Our starting design is a 90-residue minibinder, and it sits with its second helix laid against the strands and neighbouring loops of its target, a bacterial cupin.

Here is the target: MSETINKEMLIDAIDYQNGSVVSKQIMKKQNGNITLFAFDKDESLTEHTSPYEAAVYMVDGEMKITIGGNPYNVKAGEIMVMPANIPHGLKATVKSKMLLTMIK

And here is the starting binder: MEIKELDYGELLQLVLEAIVKSDEEFRNLSPKEAKNFVKQVKVKVIMGNEEALRAFKRYFRRVKFSPEDRRKLEKLAKKYGIDLDIFYER

All the structures and binding effects we will discuss are computed, and none has been measured.

On helix 2, the binder's V43, I46 and M47 cover a largely hydrophobic patch made of the target's V21, T35, F37, L45, L90 and L100. Beside them, the binder's K39, Q40, K44 and N49 form hydrogen bonds along the target stretch from S44 to T49. The binder's N-terminal end also reaches the target, mainly at Q25 and K28.

## Mutant 1: I46Y

Compared with the starting design, I46Y is predicted to bind far more weakly. The binder's I46, on helix 2, rests against the target's T35 and F37. With tyrosine there, the model cannot place the binder reliably, so we have no new contacts to read. A long ring with a polar tip may simply fit this spot poorly. We keep isoleucine.

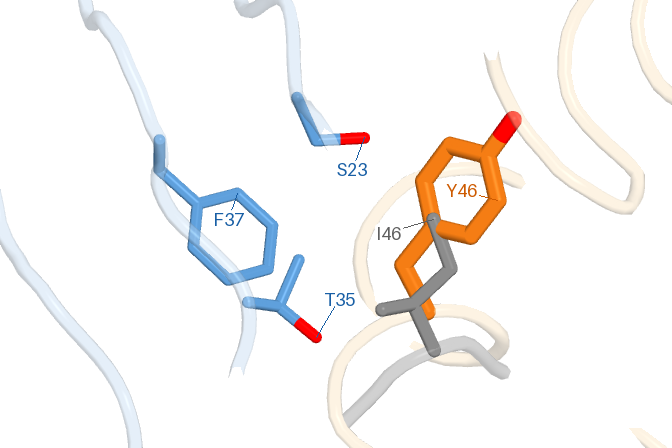
I46Y beside the target's S23, T35 and F37, with the old side chain in gray, the new one in orange and target residues in blue. Only one of the repeated predictions is pictured each time, with dashes for its possible hydrogen bonds; the text follows the consensus of the predictions, so the two can differ.

## Mutant 2: K39R

Per the model, K39R probably impairs recognition of the target, and severely. This helix 2 lysine leans on the target's V21, forms a salt bridge with its E43 and hydrogen-bonds to the backbone of its S44. Arginine preserves the charge, yet no convincing complex emerges. That suggests the reach and shape of lysine matter too, and K39 stays.

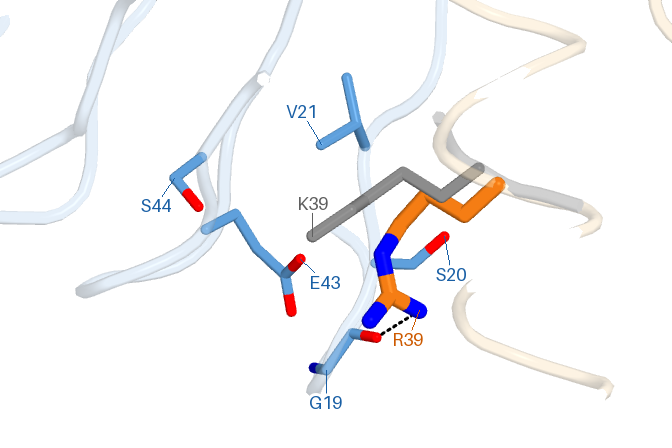
K39R with the target's G19, S20, V21, E43 and S44.

## Mutant 3: G48V

With G48V in place, predicted binding falls steeply. The binder's G48 sits in the loop just after helix 2, only grazing the target's T49, S50, P51, Y52 and M102. The valine mutant has no dependable placement. Perhaps a side chain crowds the interface, or the loop needs a backbone shape that comes easily only to glycine. We leave this mutation behind.

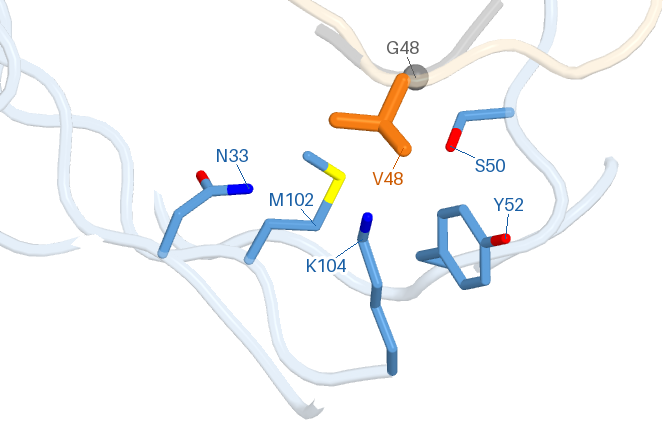
G48V laid onto the earlier design's pose, with the target's N33, S50, Y52, M102 and K104.

## Mutant 4: K42I

We try K42I, and the computed verdict is a loss. From helix 2, the binder's K42 donates a hydrogen bond to the backbone of the target's V21. An isoleucine side chain cannot do that, and it finds no lasting contact of its own. The bond from the binder's K35 to the backbone of the target's G19 also disappears. Losing these anchors plausibly explains the drop, and we stay with the starting design.

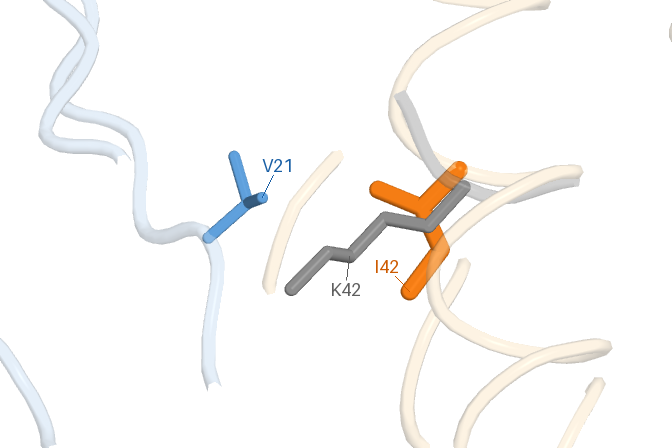
K42I next to the target's V21.

## Mutant 5: D69T

The modelled grip of the D69T mutant on the target tightens. Binder position 69 is on helix 4, where neither aspartate nor threonine keeps in touch with the target. Elsewhere, the binder's L6 stops resting on the target's K28, which hardly explains a gain. The effect may work through the binder's own fold. We carry D69T forward as the best design so far.

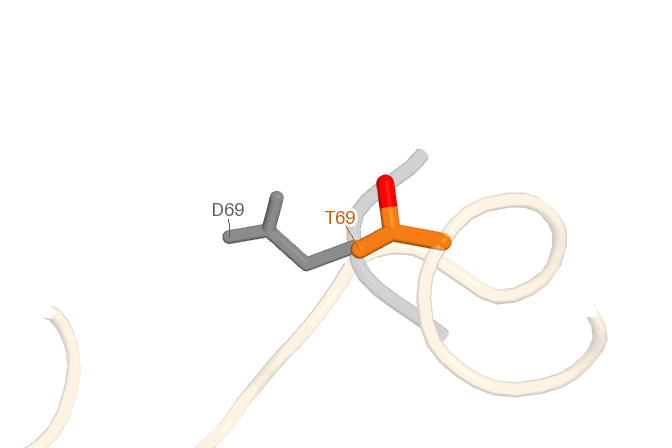
D69T, with the old binder laid onto the new pose and no target residue near enough to draw.

## Mutant 6: I46H

Against the best design so far, I46H comes out far weaker in the prediction. We again give up the helix 2 isoleucine that lies on the target's T35 and F37, and the model finds no arrangement it trusts. Histidine is flat and fairly polar, so it is probably a poor substitute for a branched hydrocarbon on this surface. We do not keep it.

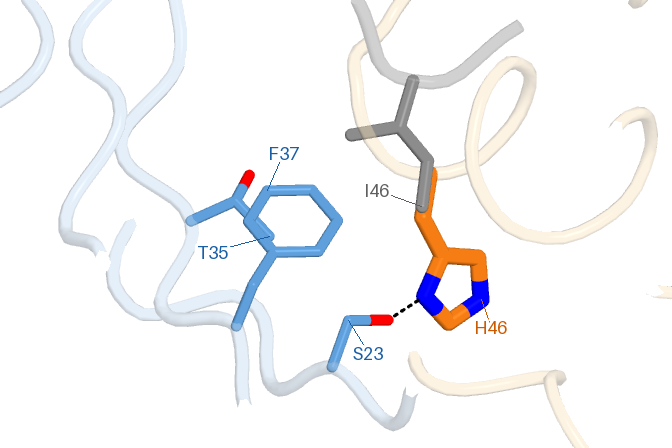
I46H with the target's S23, T35 and F37.

## Mutant 7: V43W

According to the model, V43W probably does serious harm to recognition of the target. The binder's V43, on helix 2, nestles among the target's V21, F37 and L45. With tryptophan, the binding mode becomes uncertain. Both residues are hydrophobic, so the likely trouble is the bulk of that rigid double ring. Valine stays.

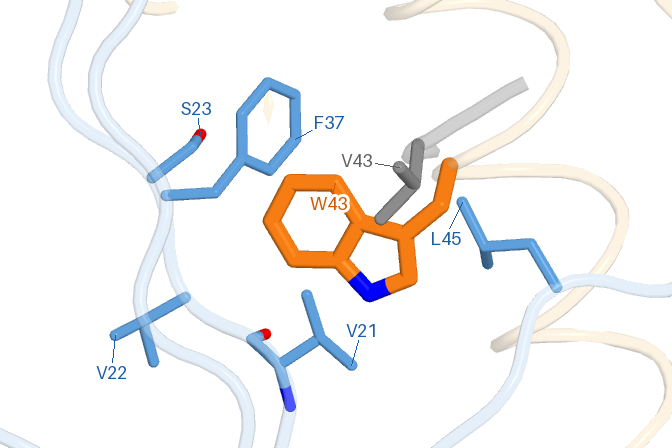
V43W among the target's V21, V22, S23, F37 and L45.

## Mutant 8: K72E

With K72E in place, predicted binding rises. We are back on the binder's helix 4, and neither lysine nor glutamate makes a persistent contact with the target. Elsewhere, the backbone of the binder's Y8 gains a hydrogen bond to the target's Q25. That bond may help, as may the reversal of charge, though the contacts do not tell us how they are connected. The best design so far is now D69T+K72E.

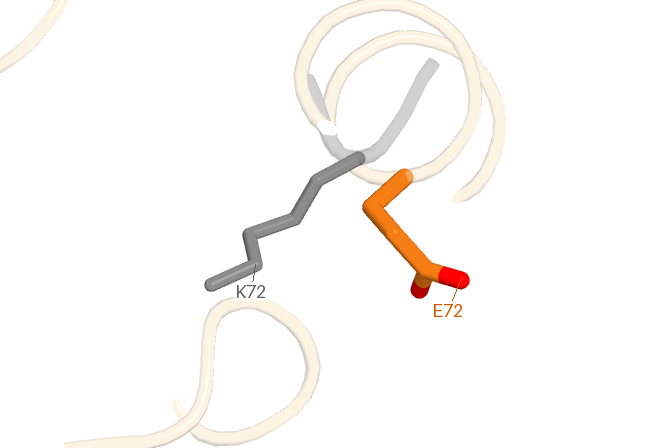
K72E, with no target residue close enough to appear.

## Mutant 9: I46G

For I46G, the computed verdict is a heavy loss. Glycine removes the side chain that covers the target's T35 and F37, and the binder no longer docks convincingly. Glycine also tends to destabilize helices, so helix 2 itself may suffer. Taken with tyrosine and histidine, this suggests the site needs a hydrophobic side chain of about isoleucine's size and shape. We hold on to I46.

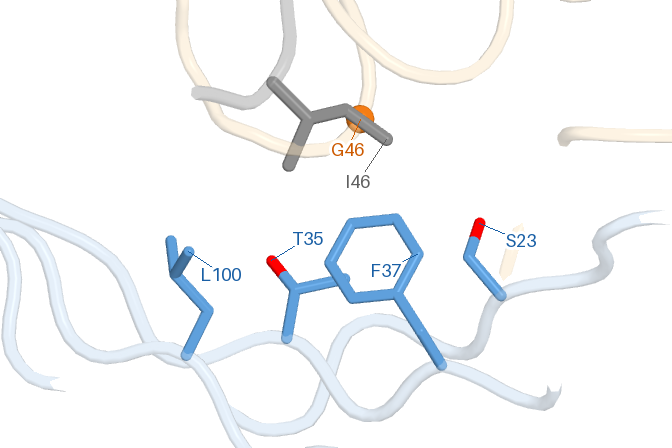
I46G with the target's S23, T35, F37 and L100.

## Mutant 10: Q40I

The predicted grip of the Q40I mutant loosens drastically. From helix 2, the binder's Q40 hydrogen-bonds to the target backbone at S44 and T46, bonds to the side chain of that same threonine, and lies against the target's L45. The mutant gives no trustworthy complex. Isoleucine has no amide to supply those bonds, which is the likely cost, so we keep glutamine.

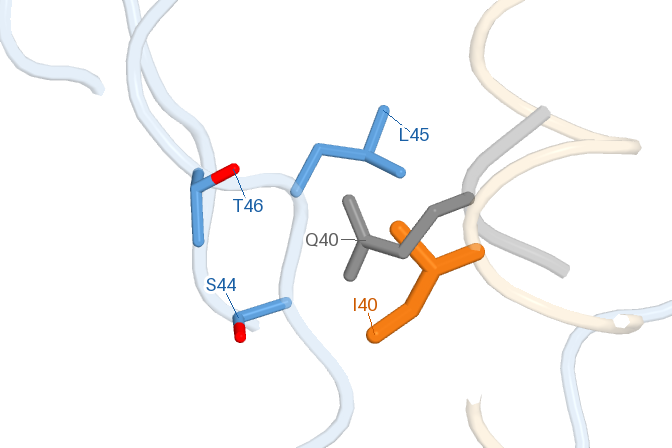
Q40I alongside the target's S44, L45 and T46.

## Mutant 11: G48H

Set against the best design so far, G48H is predicted to be far weaker. By now, the binder's loop glycine makes a backbone hydrogen bond to the target's S50. The histidine instead bonds to the target's N33 and presses against its Y52, M102 and K104, while the binder's M47 loses touch with the target's M82.

Notice that new contacts need not make a better design. As with valine, a side chain here may disturb how the loop and the end of helix 2 are seated. Glycine stays.

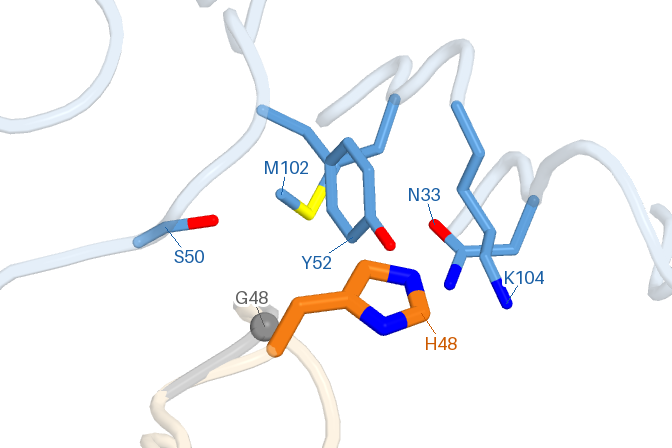
G48H with the target's N33, S50, Y52, M102 and K104.

## Mutant 12: V43I

Per the model, V43I probably leaves recognition of the target intact. On helix 2, isoleucine meets the same target residues as valine does: V21, F37 and L45. Next door, the binder's K42 trades its hydrogen bond to the backbone of the target's V21 for one to the target's S23. The patch seems to accept an extra carbon without rewarding it, so we carry on with valine.

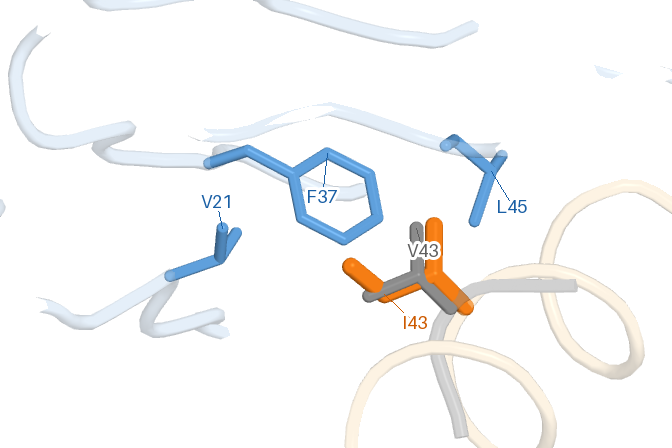
V43I against the target's V21, F37 and L45.

## Mutant 13: N49V

Once N49V is in place, computed binding falls sharply. The binder's N49, in the loop between helices 2 and 3, rests on the target's H48 and hydrogen-bonds to the backbone of its T49. With valine, the model cannot settle on a complex. Valine's side chain cannot make that bond, and its branching may also strain the loop. We retain asparagine.

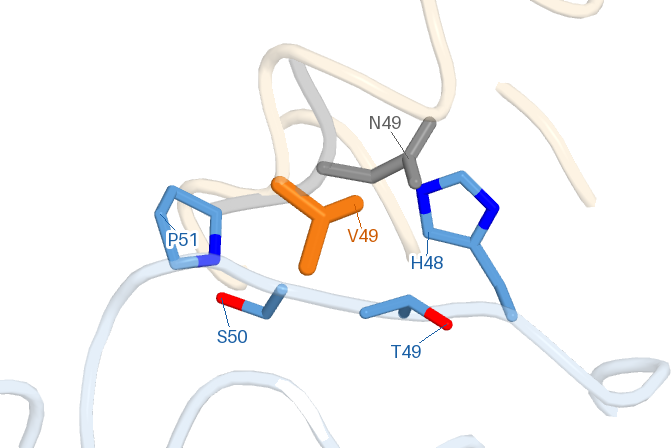
N49V with the target's H48, T49, S50 and P51.

## Mutant 14: M47F

We try M47F, and the predicted verdict is neutral. At the end of helix 2, the binder's M47 touches the target's H48, M82, L90 and L100, and its backbone bonds to the target's S50. Phenylalanine keeps all of that and also reaches the target's F37, L45 and M98.

The binder's Q40 and K44 gain packing against the target's T46 and L45, respectively, but the binder's K42 loses its bond to the backbone of the target's V21. The pocket apparently has room for a ring, with gains and losses perhaps cancelling. Methionine stays.

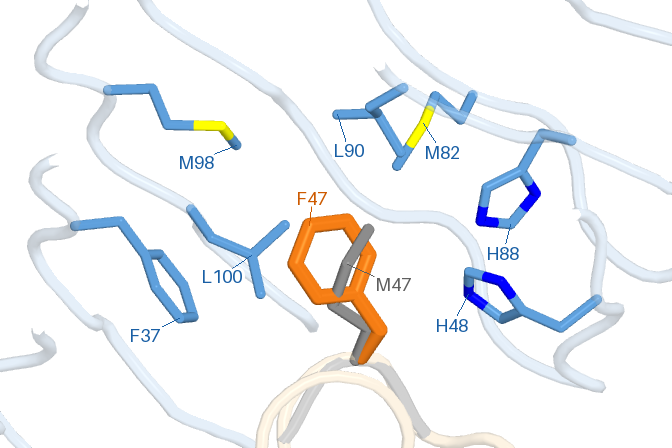
M47F among the target's F37, H48, M82, H88, L90, M98 and L100.

## Mutant 15: F87Y

The modelled grip of the F87Y mutant neither tightens nor loosens appreciably. Position 87 lies in a loop near the binder's C-terminus, and neither ring holds a stable contact with the target. The added hydroxyl seems to have nothing to offer the interface, and we do not carry it forward.

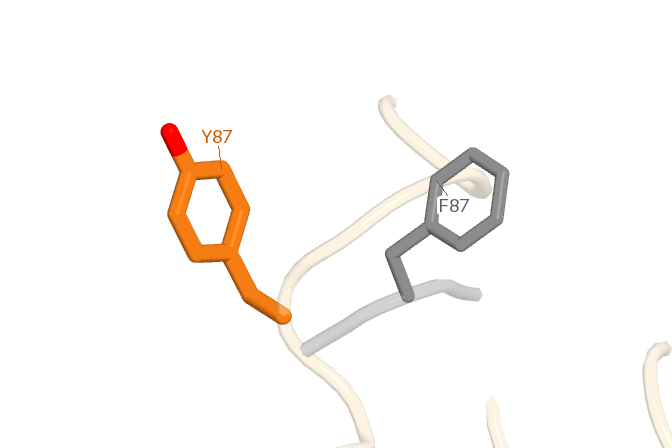
F87Y, with the old binder laid onto the new pose and no target residue within drawing range.

## Mutant 16: V43L

V43L and the best design so far are predicted to be roughly equivalent. Leucine keeps this helix 2 position against the target's V21, F37 and L45, and extends to its F39. The binder's Q40 now leans on the target's T46, and the binder's K44 and M47 on the target's L45.

In exchange, M47 leaves the target's H48 and M82, and the binder's K42 lets go of the target backbone at V21. This looks like packing redistributed for no net benefit, so we keep valine.

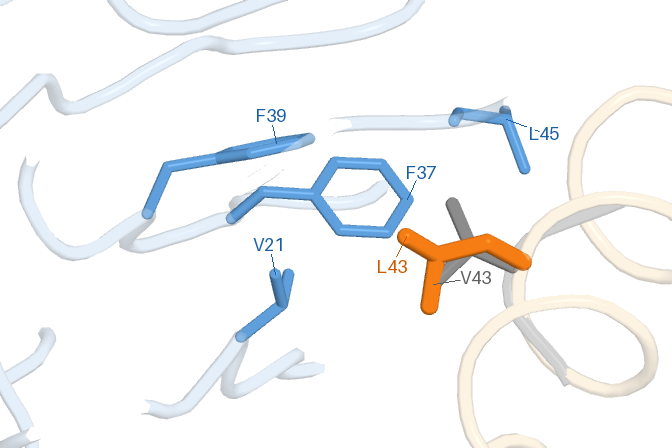
V43L with the target's V21, F37, F39 and L45.

## What this target wants

The best design overall is D69T+K72E, which is predicted to bind far better than the start and has a confidently modelled interface.

Here is its sequence: MEIKELDYGELLQLVLEAIVKSDEEFRNLSPKEAKNFVKQVKVKVIMGNEEALRAFKRYFRRVKFSPETRRELEKLAKKYGIDLDIFYER

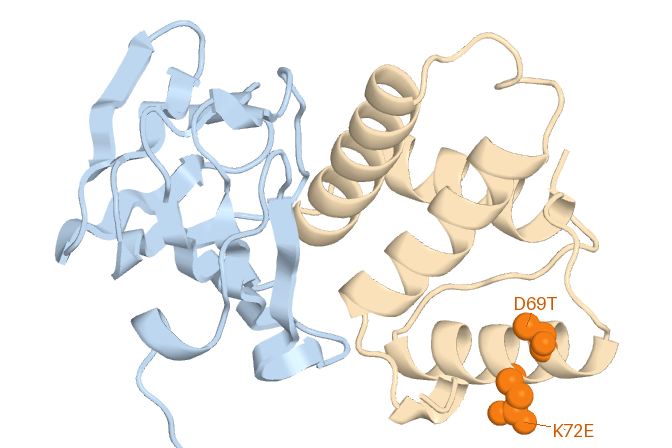
The whole final complex, with the target in pale blue, the binder in pale orange and the D69T and K72E side chains as orange spheres.

Both gains come from helix 4 positions that make no steady contact with the target, so their mechanism remains open. In the final complex, that helix does reach the target's K28 through the binder's Y80, while the binder's D7 and Y8 hold the target's Q25 and K28.

The interface is carried mainly by helix 2 and the loop after it. For the hydrophobic patch around the target's F37, the predictions favor a modest aliphatic side chain at binder position 43, where valine, isoleucine and leucine do about equally well. They favor isoleucine at 46, and accept either methionine or phenylalanine at 47.

Around that patch, they favor polar side chains that can reach the target's backbone: the binder's K39, Q40, K42 and N49, with K39 also pairing with the target's E43. Binder position 48 does best as glycine.

As for what to avoid in the binder, the predictions argue against tryptophan at 43, polar rings or glycine at 46, added bulk at 48, arginine at 39, and branched hydrophobic replacements at 40, 42 or 49. They favor preserving this binding face, with threonine at 69 and glutamate at 72 away from it.